The starting design is a 65-residue minibinder against a Fido domain-containing protein from Coprococcus. A loop near its N-terminus pairs backbone to backbone with a target loop, while its first and third helices rest against a helical stretch near the target's N-terminus. All structures here are computed models, and every binding outcome is a prediction drawn from them, not a measurement.

Target sequence: MSTIAEAEKAVEFNVFYAKRNVVDSIWKEAIVEGVNITYPQAKVIVEHNQTVEGLTVTGTITVYNLKLAWNYLFEHLNSLVDFEFVAKINSILGASLVHNAGCIRNIPVGISGTAWQPEMPDFDTAKATIEKIANMEPGRERALKMFGYLCRSQLFSDGNKRTAQLVANKMLIADGRGILAIPPECKHDFGEKLKRFYETADDSELQKFLN

Starting binder sequence: MKRLLIVNYGEVFLLYSRKIDGTITPAEERELESILGGTPVFKDPAFVQEIISFAEADLREKAAR

The predicted pose of the binder on its target:
């Protein structure tokens, strides 16, 4: 970006397209979570607030909550990314699905496909880490560091990967650096890169894959 | 061409704006071509036209000052 005015226009266009294409983002995020849904079905739920044949209640609520979380993201693009913001995204995503949505978990969790178990989260550590990453230089690096941290730390009982995607996208969109989307054909490779990151704490392969 | 999971629509918009107004450098044009070729969404002509229309509107706004 060569001028302040150009940088502001790039952010404006990025926001415009993120909103214009939000059904695609929601659909891909739902696919990553294992919801058996087509793009037209996602469009019906997101744009028309209607149920669709062949989708479970849990799947329907998952998609609808993704819609609400993206709306919250757009309404708060100028807000700081702090623990309160992260927790609010998680709360919206888990509404009617998770008892303690938006609250730091107090129970152990596991991750499908790996024997690795995340440590129990600590509120003061989580708050400080989120603040530290959010205060990095604006750009792709801080968004991907936030994505990795939120995925691996497993701060919440559920919805950690969706929360990471939404928060990383908030940072990317506000910084004028793009929109992260994991196409369905990349779902398996994404899962393998996450698994290696979880087991090793080394995010280099994951960052290369996402970048 | 690499597959991009993070697509910077703002950067594409700026590069297209420079192409339209004739200020794009050879290095920037190669970058634009790389992004367009490596990202399947840009093979949709309707999507590319949306970017061009936004860039043209911005240039008209600047010219009207």
């Amino acid at each position: 970006m060569s001028t302040i005015a150009e940088a502001e226009k790039a952010v404006e266009f990025n926001v415009f397209y993120a909103k214009r294409n939000v059904v695609d983002s929601i659909w891909k995020e739902a696919i990553v979570e294992g919801v058996n849904i087509t793009y037209p079905q996602a469009k019906v739920i997101v744009e028309h607030n209607q149920t669709v044949e062949g989708l479970t209640v849990t799947g329907t609520i998952t998609v609808y909550n993704l819609k609400l979380a993206w709306n919250y993201l757009f309404e708060h693009l100028n807000s700081l990314v702090d623990f309160e913001f992260v927790a609010k995204i998680n709360s919206i995503l888990g509404a009617s699905l998770v008892h303690n949505a938006g609250c730091i978990r107090n129970i152990p969790v596991g991750i499908s496909g790996t024997a690795w178990q995340p440590e129990m989260p600590d509120f003061d550590t989580a708050k400080a880490t989120i603040e530290k990453i959010a205060n990095m230089e604006p750009g792709r690096e801080r968004a991907l560091k936030m994505f990795g941290y939120l995925c691996r730390s497993q701060l919440f009982s559920d919805g950690n990967k969706r929360t990471a995607q939404l928060v990383a996208n908030k940072m990317l969109i506000a910084d004028g650096r793009g929109i992260l989307a994991i196409p369905p054909e990349c779902k398996h490779d994404f899962g393998e890169k996450l698994k290696r990151f979880y087991e090793t704490a080394d995010d280099s392969e994951l960052q290369k894959f996402l970048n | 061409m690499k597959r991009l999971l993070i697509v910077n629509y703002g950067e594409v918009f700026l590069l297209y704006s420079r192409k339209i107004d004739g200020t794009i450098t050879p290095a920037e044009e190669r970058e634009l071509e790389s992004i367009l070729g490596g990202t399947p969404v840009f093979k949709d002509p309707a999507f590319v036209q949306e970017i061009i229309s936004f860039a043209e509107a911005d240039l008209r706004e600047k010219a009207a000052r």

Binder Phe13, in the first helix, lies against the target's Lys9 and Phe13. What does F13D do?

Computed binding goes down sharply, and the variant cannot be placed reliably on the target. A short, charged aspartate is probably a poor substitute for a ring that covers an aromatic neighbour and the hydrocarbon part of a lysine.

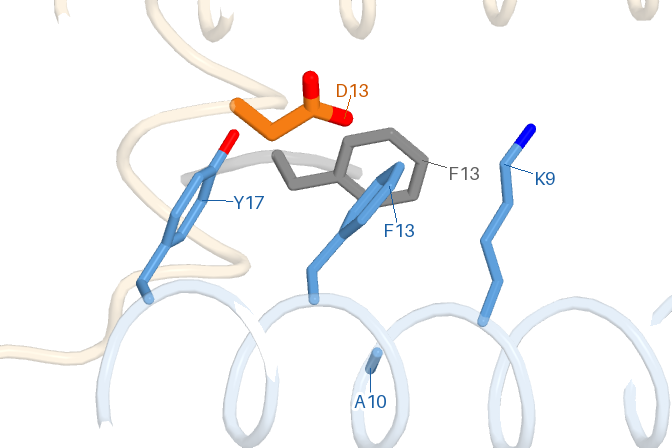
F13D near target Lys9 and Phe13, with the old side chain gray, the new one orange and target residues blue. Here and below, any dashes link polar atoms that lie close in one sampled model; the text counts only contacts that most of the models share.

Binder Tyr9, in the same helix, touches target Phe13, Tyr17 and Ile179, and its backbone hydrogen-bonds to target Asn14. How does Y9I fare?

The mutation is predicted to impair binding. Its contacts are uncertain, but isoleucine, although hydrophobic, likely lacks the reach and flat face needed to span these residues.

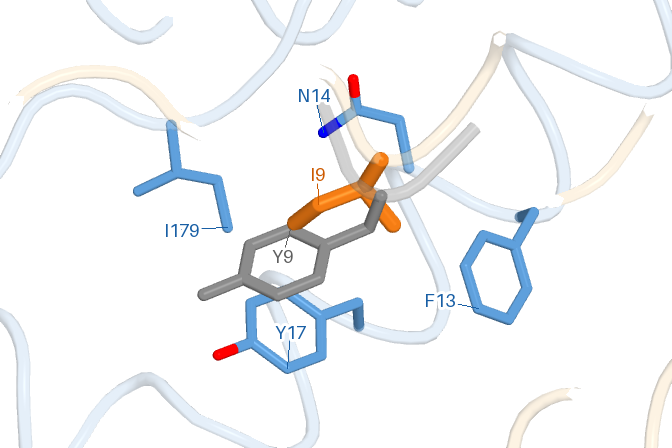
Y9I among target Phe13, Asn14, Tyr17 and Ile179.

Binder Asn8, in the loop, hydrogen-bonds to the backbone of target Gly176 and lies along Arg177 and Gly178. The backbone of binder Gly10, in the first helix, bonds to target Asn14. What follows from N8Q+G10I?

Computed binding falls steeply, with no dependable bound arrangement. The longer glutamine may misplace its amide, and isoleucine may crowd a close backbone approach, but the two effects cannot be separated.

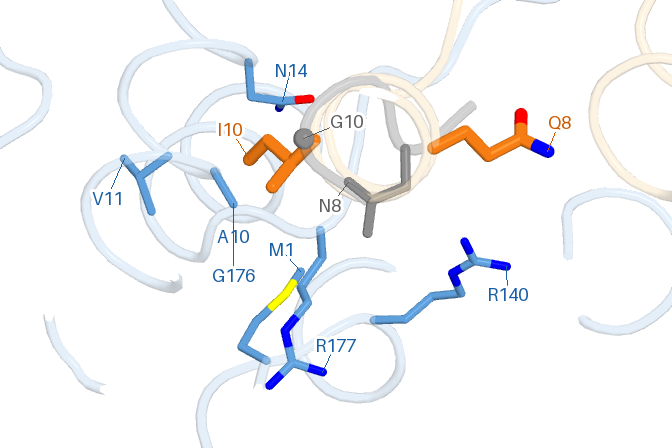
N8Q+G10I laid onto the earlier design's pose, near target Asn14, Gly176 and Arg177.

Binder Pro26, in the second helix, has no lasting contact with the target. What is the effect of P26D?

It is predicted to boost binding greatly, and this variant becomes the best design so far. Asp26 also stays clear of the target, yet binder Asn8 gains a hydrogen bond to target Asn14, and binder Glu50 and Ile51 engage target Tyr17. Packing is lost between binder Tyr9 and target Phe13, and between binder Asp58 and target Lys9. No direct contact explains the gain, which may reflect how the binder's helices settle.

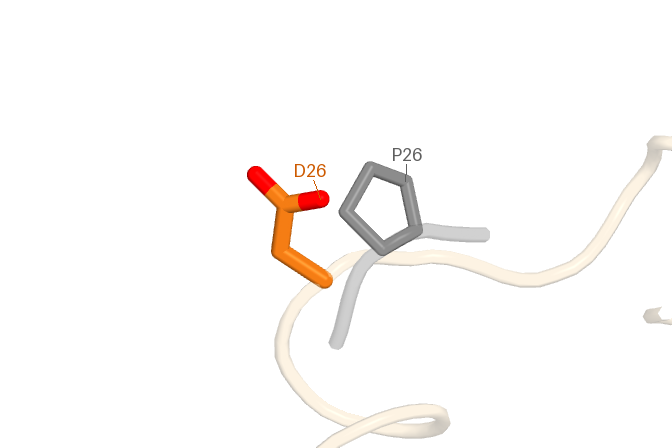
P26D, with no target residue close enough to be drawn.

With Asp26 carried forward, binder Asn8 hydrogen-bonds to target Asn14 and the backbone of target Gly176 and Arg177. What happens with N8E?

Computed binding goes down by a wide margin. Glu8 forms salt bridges with target Arg140 and Arg177, but the backbone bonds from binder Tyr9 and Gly10 to target Asn14 disappear, as does binder Glu50's bond to target Tyr17. Charge pairing apparently cannot replace that network.

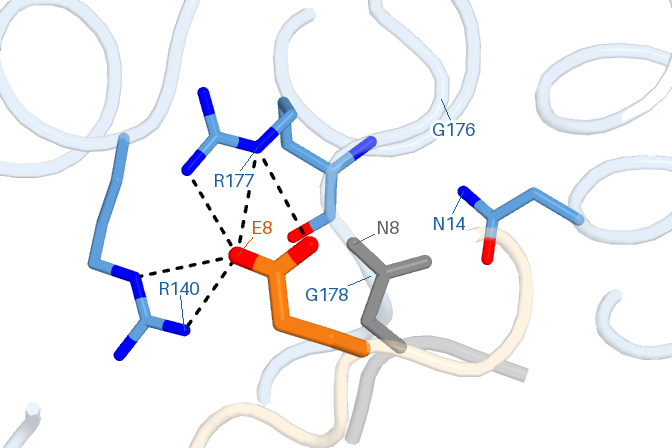
N8E beside target Asn14, Arg140 and Arg177.

Binder Asn8 makes those same bonds, while binder Val48, in the third helix, has no regular target partner. How does N8D+V48I compare?

The pair is predicted to diminish binding severely. Asp8 forms a salt bridge with target Arg140, binder Gly10 loses its bond to target Asn14, and Ile48 remains off the interface. Aspartate has asparagine's shape but lacks its hydrogen-bond donor, a plausible cause, though V48I may contribute.

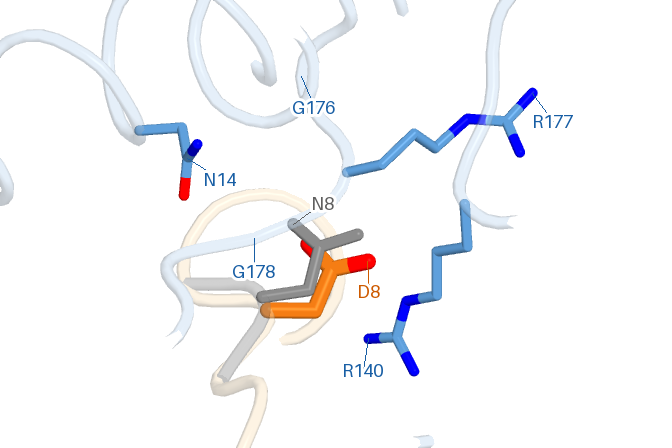
N8D with target Asn14, Arg140, Gly176 and Arg177.

Binder Leu5, in the loop, bonds through its backbone to target Ala181 and nestles against Pro183, Phe209 and Leu210. Binder Phe54, in the third helix, meets target Phe13 and Phe16. What comes of L5R+F54A?

Computed binding goes down. Arg5 keeps the backbone pairing and adds a bond to the backbone of target Phe209 but leaves Pro183, while Ala54 reaches only target Phe13. Reduced hydrophobic contact at either site could be responsible.

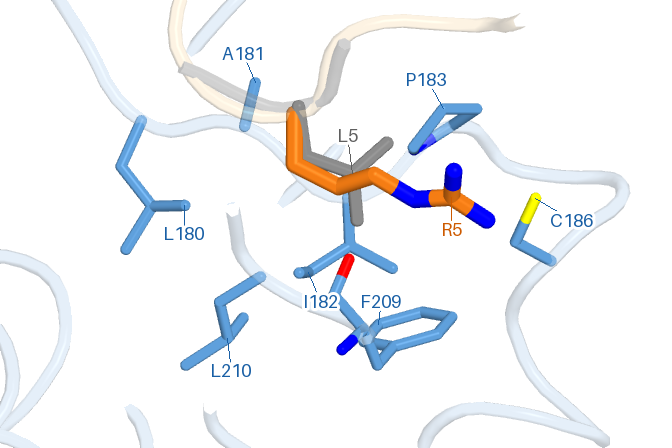
L5R near target Ala181, Pro183, Phe209 and Leu210.

Binder Leu14, in the first helix, leans on target Glu6. What does L14F change?

Predicted binding is essentially unchanged, so leucine stays. The ring touches target Lys9 and Ala10 as well as Glu6, but covering more of this largely polar patch seems to bring little.

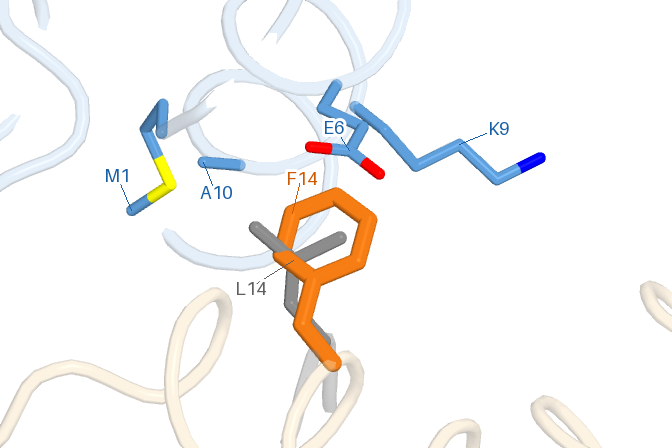
L14F alongside target Glu6, Lys9 and Ala10.

Binder Asn8 links target Asn14 with the target backbone at Gly176 and Arg177. How does N8S turn out?

It is predicted to impair binding heavily. Ser8 only grazes the target, and binder Gly10 loses its bond to target Asn14, although binder Glu11 gains a salt bridge with target Arg140. Serine is probably too short, and together with the acidic replacements it suggests that both asparagine's length and its amide matter.

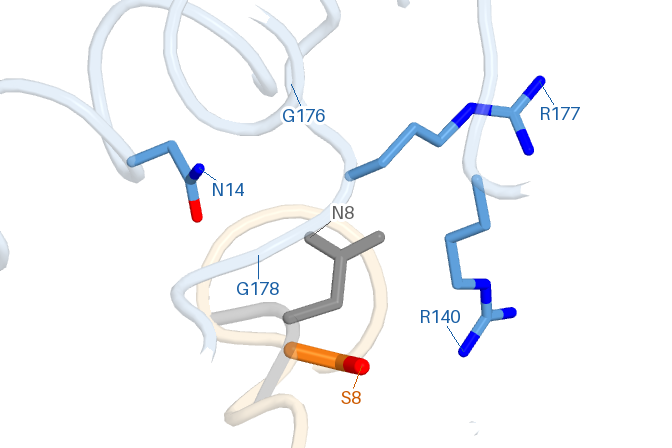
N8S near target Asn14, Arg140, Arg177 and Gly178.

Binder Phe47, in the third helix, sits against target Tyr17. What results from F47L?

Computed binding goes up, and F47L joins P26D in the best design so far. Leu47 still meets target Tyr17, while binder Ile51 loses touch with target Phe13. An aromatic ring seems unnecessary here, though the contacts do not show why leucine is preferred.

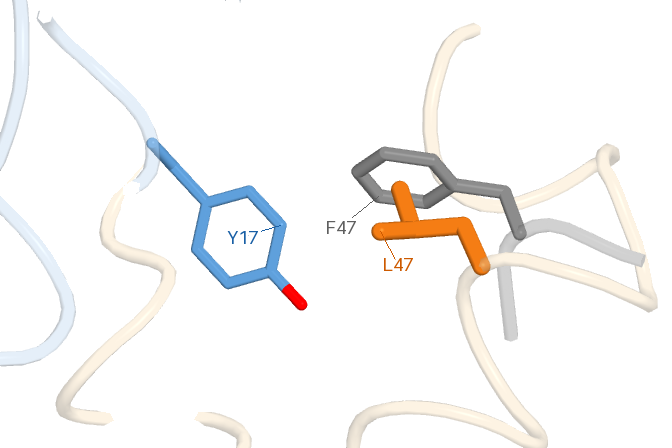
F47L next to target Tyr17.

Binder Lys2, in the N-terminal loop, brushes target Asn211, and binder Leu14 rests on target Glu6. What about K2T+L14R?

Computed binding holds about level, and neither mutation is kept. Both positions retain their contacts, with Arg14 forming no salt bridge to target Glu6. Binder Ile6 gains packing and a backbone bond with target Asn211, without evident net benefit.

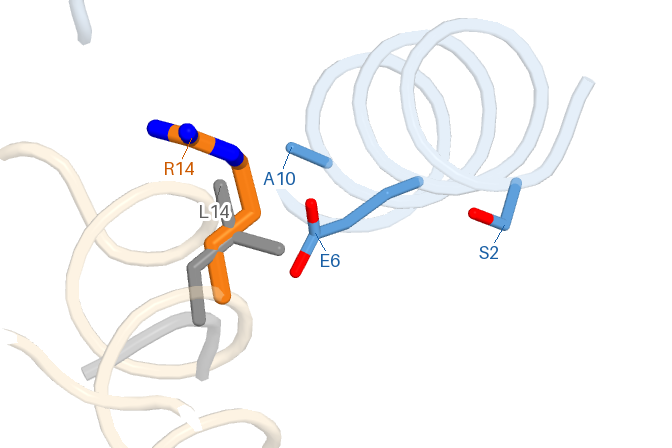
L14R with target Ser2, Glu6 and Ala10.

Binder Tyr9 now touches target Tyr17 and Ile179 and bonds to Asn14 and Asn21. Binder Arg18, also in the first helix, hydrogen-bonds to target Ser2 and forms a salt bridge with Glu6. How does Y9R+R18V perform?

Computed binding drops markedly, and the binder's placement becomes uncertain. Losing the aromatic ring, the charge pair or both could account for this.

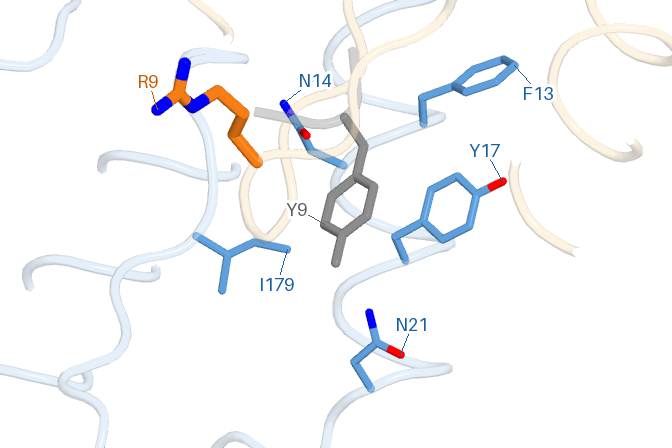
Y9R laid onto the earlier design's pose, near target Tyr17, Asn21 and Ile179.

Binder Glu11, in the first helix, has no consistent target contact, and binder Phe54 now touches only target Phe13. Where does E11Q+F54T lead?

The prediction hardly moves, and the variant is not carried forward. Thr54 still reaches target Phe13, binder Ile51 regains contact with that ring, and binder Ile6 meets target Asn211. A large side chain at binder position 54 appears dispensable in this setting.

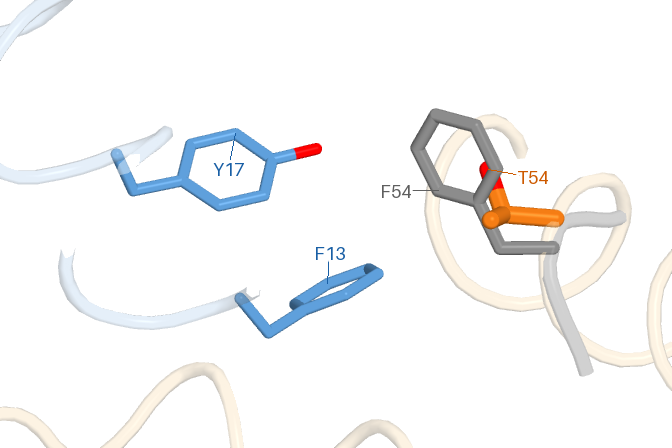
F54T near target Phe13 and Tyr17.

Binder Leu14 contacts target Glu6, and binder Leu47 contacts target Tyr17. What does L14F+L47K do?

It is predicted to diminish binding. Phe14 again spreads over target Glu6, Lys9 and Ala10, whereas Lys47 no longer holds on to the target. Since L14F alone was neutral earlier, the lost hydrophobic contact at binder position 47 is the likelier cause.

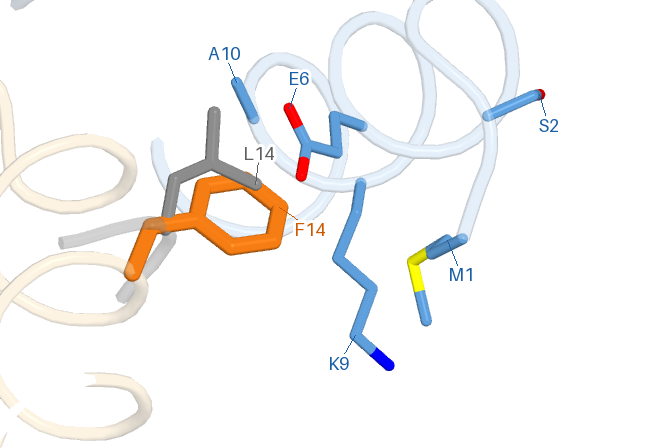
L14F among target Ser2, Glu6, Lys9 and Ala10.

Binder Arg18 engages target Ser2 and Glu6. What is the outcome of R18T?

Computed binding goes down drastically, leaving no trustworthy model of the complex. Threonine has neither arginine's reach nor its positive charge, so it presumably cannot maintain those interactions.

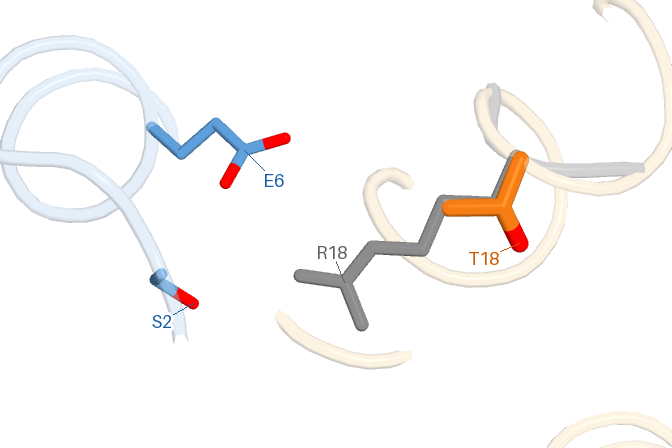
R18T laid onto the earlier design's pose, with target Ser2 and Glu6.

Binder Lys2 makes only glancing contact with target Asn211. How does K2Q fare?

Predicted binding stays much the same, and the mutation is not retained. Gln2 has no persistent target partner, suggesting that the original contact contributes little.

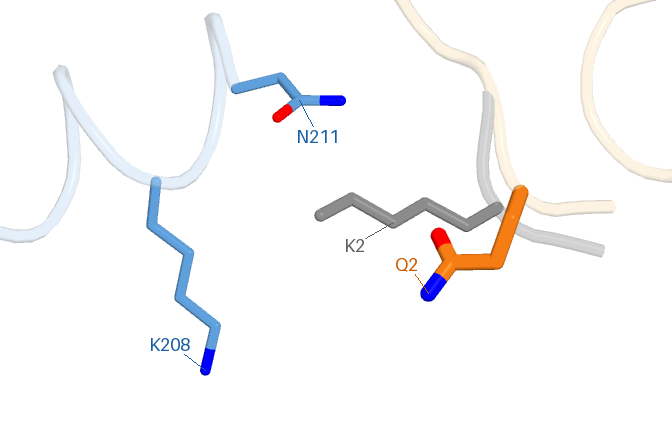
K2Q with target Lys208 and Asn211.

Binder Lys2 and Leu4, both in the N-terminal loop, each skim target Asn211. What happens with K2S+L4R?

The pair is predicted to improve binding and is kept. Ser2 makes no lasting contact, and Arg4 only brushes target Asn211. These contacts do not explain the gain, and neither mutation can be credited alone.

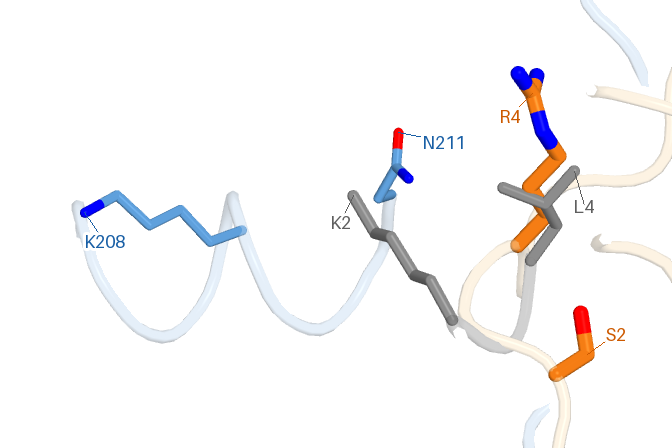
K2S+L4R with target Lys208 and Asn211.

The best design overall is K2S+L4R+P26D+F47L, with a confidently modelled interface and computed binding far above that of the start.

Final binder sequence: MSRRLIVNYGEVFLLYSRKIDGTITDAEERELESILGGTPVFKDPALVQEIISFAEADLREKAAR

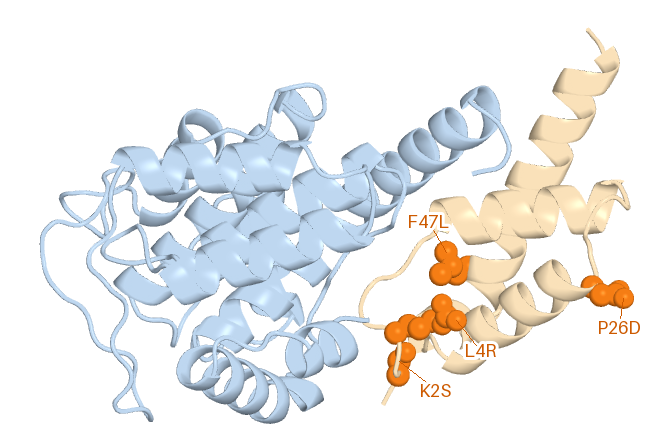
The whole final complex, with the target pale blue, the binder pale orange and the side chains changed by K2S+L4R+P26D+F47L as orange spheres.

Against this target, the predictions favor a binder loop whose backbone pairs with target Ile179, Ala181 and Asn211, with binder Leu5 and Ile6 supplying hydrophobic contact. They strongly favor asparagine at binder position 8, linking the target backbone at Gly176 and Arg177 to target Asn14, which also bonds to the backbone of binder Tyr9 and Gly10. In the binder's first helix, they favor aromatic residues at positions 9 and 13, and arginine at 18 to reach target Ser2 and Glu6. Binder position 47 does best with a hydrophobic side chain against target Tyr17, leucine ahead of phenylalanine. Binder Asp26 and the Ser2 and Arg4 pair are also favored despite little or no direct contact, while positions 14 and 54 appear more tolerant.

The predictions argue against acidic or shorter replacements for binder Asn8, removing the rings at 9 or 13, shortening Arg18, and placing lysine at 47. Bulk at binder position 10 and charge at 5 are also suspect, though each appears only alongside another mutation.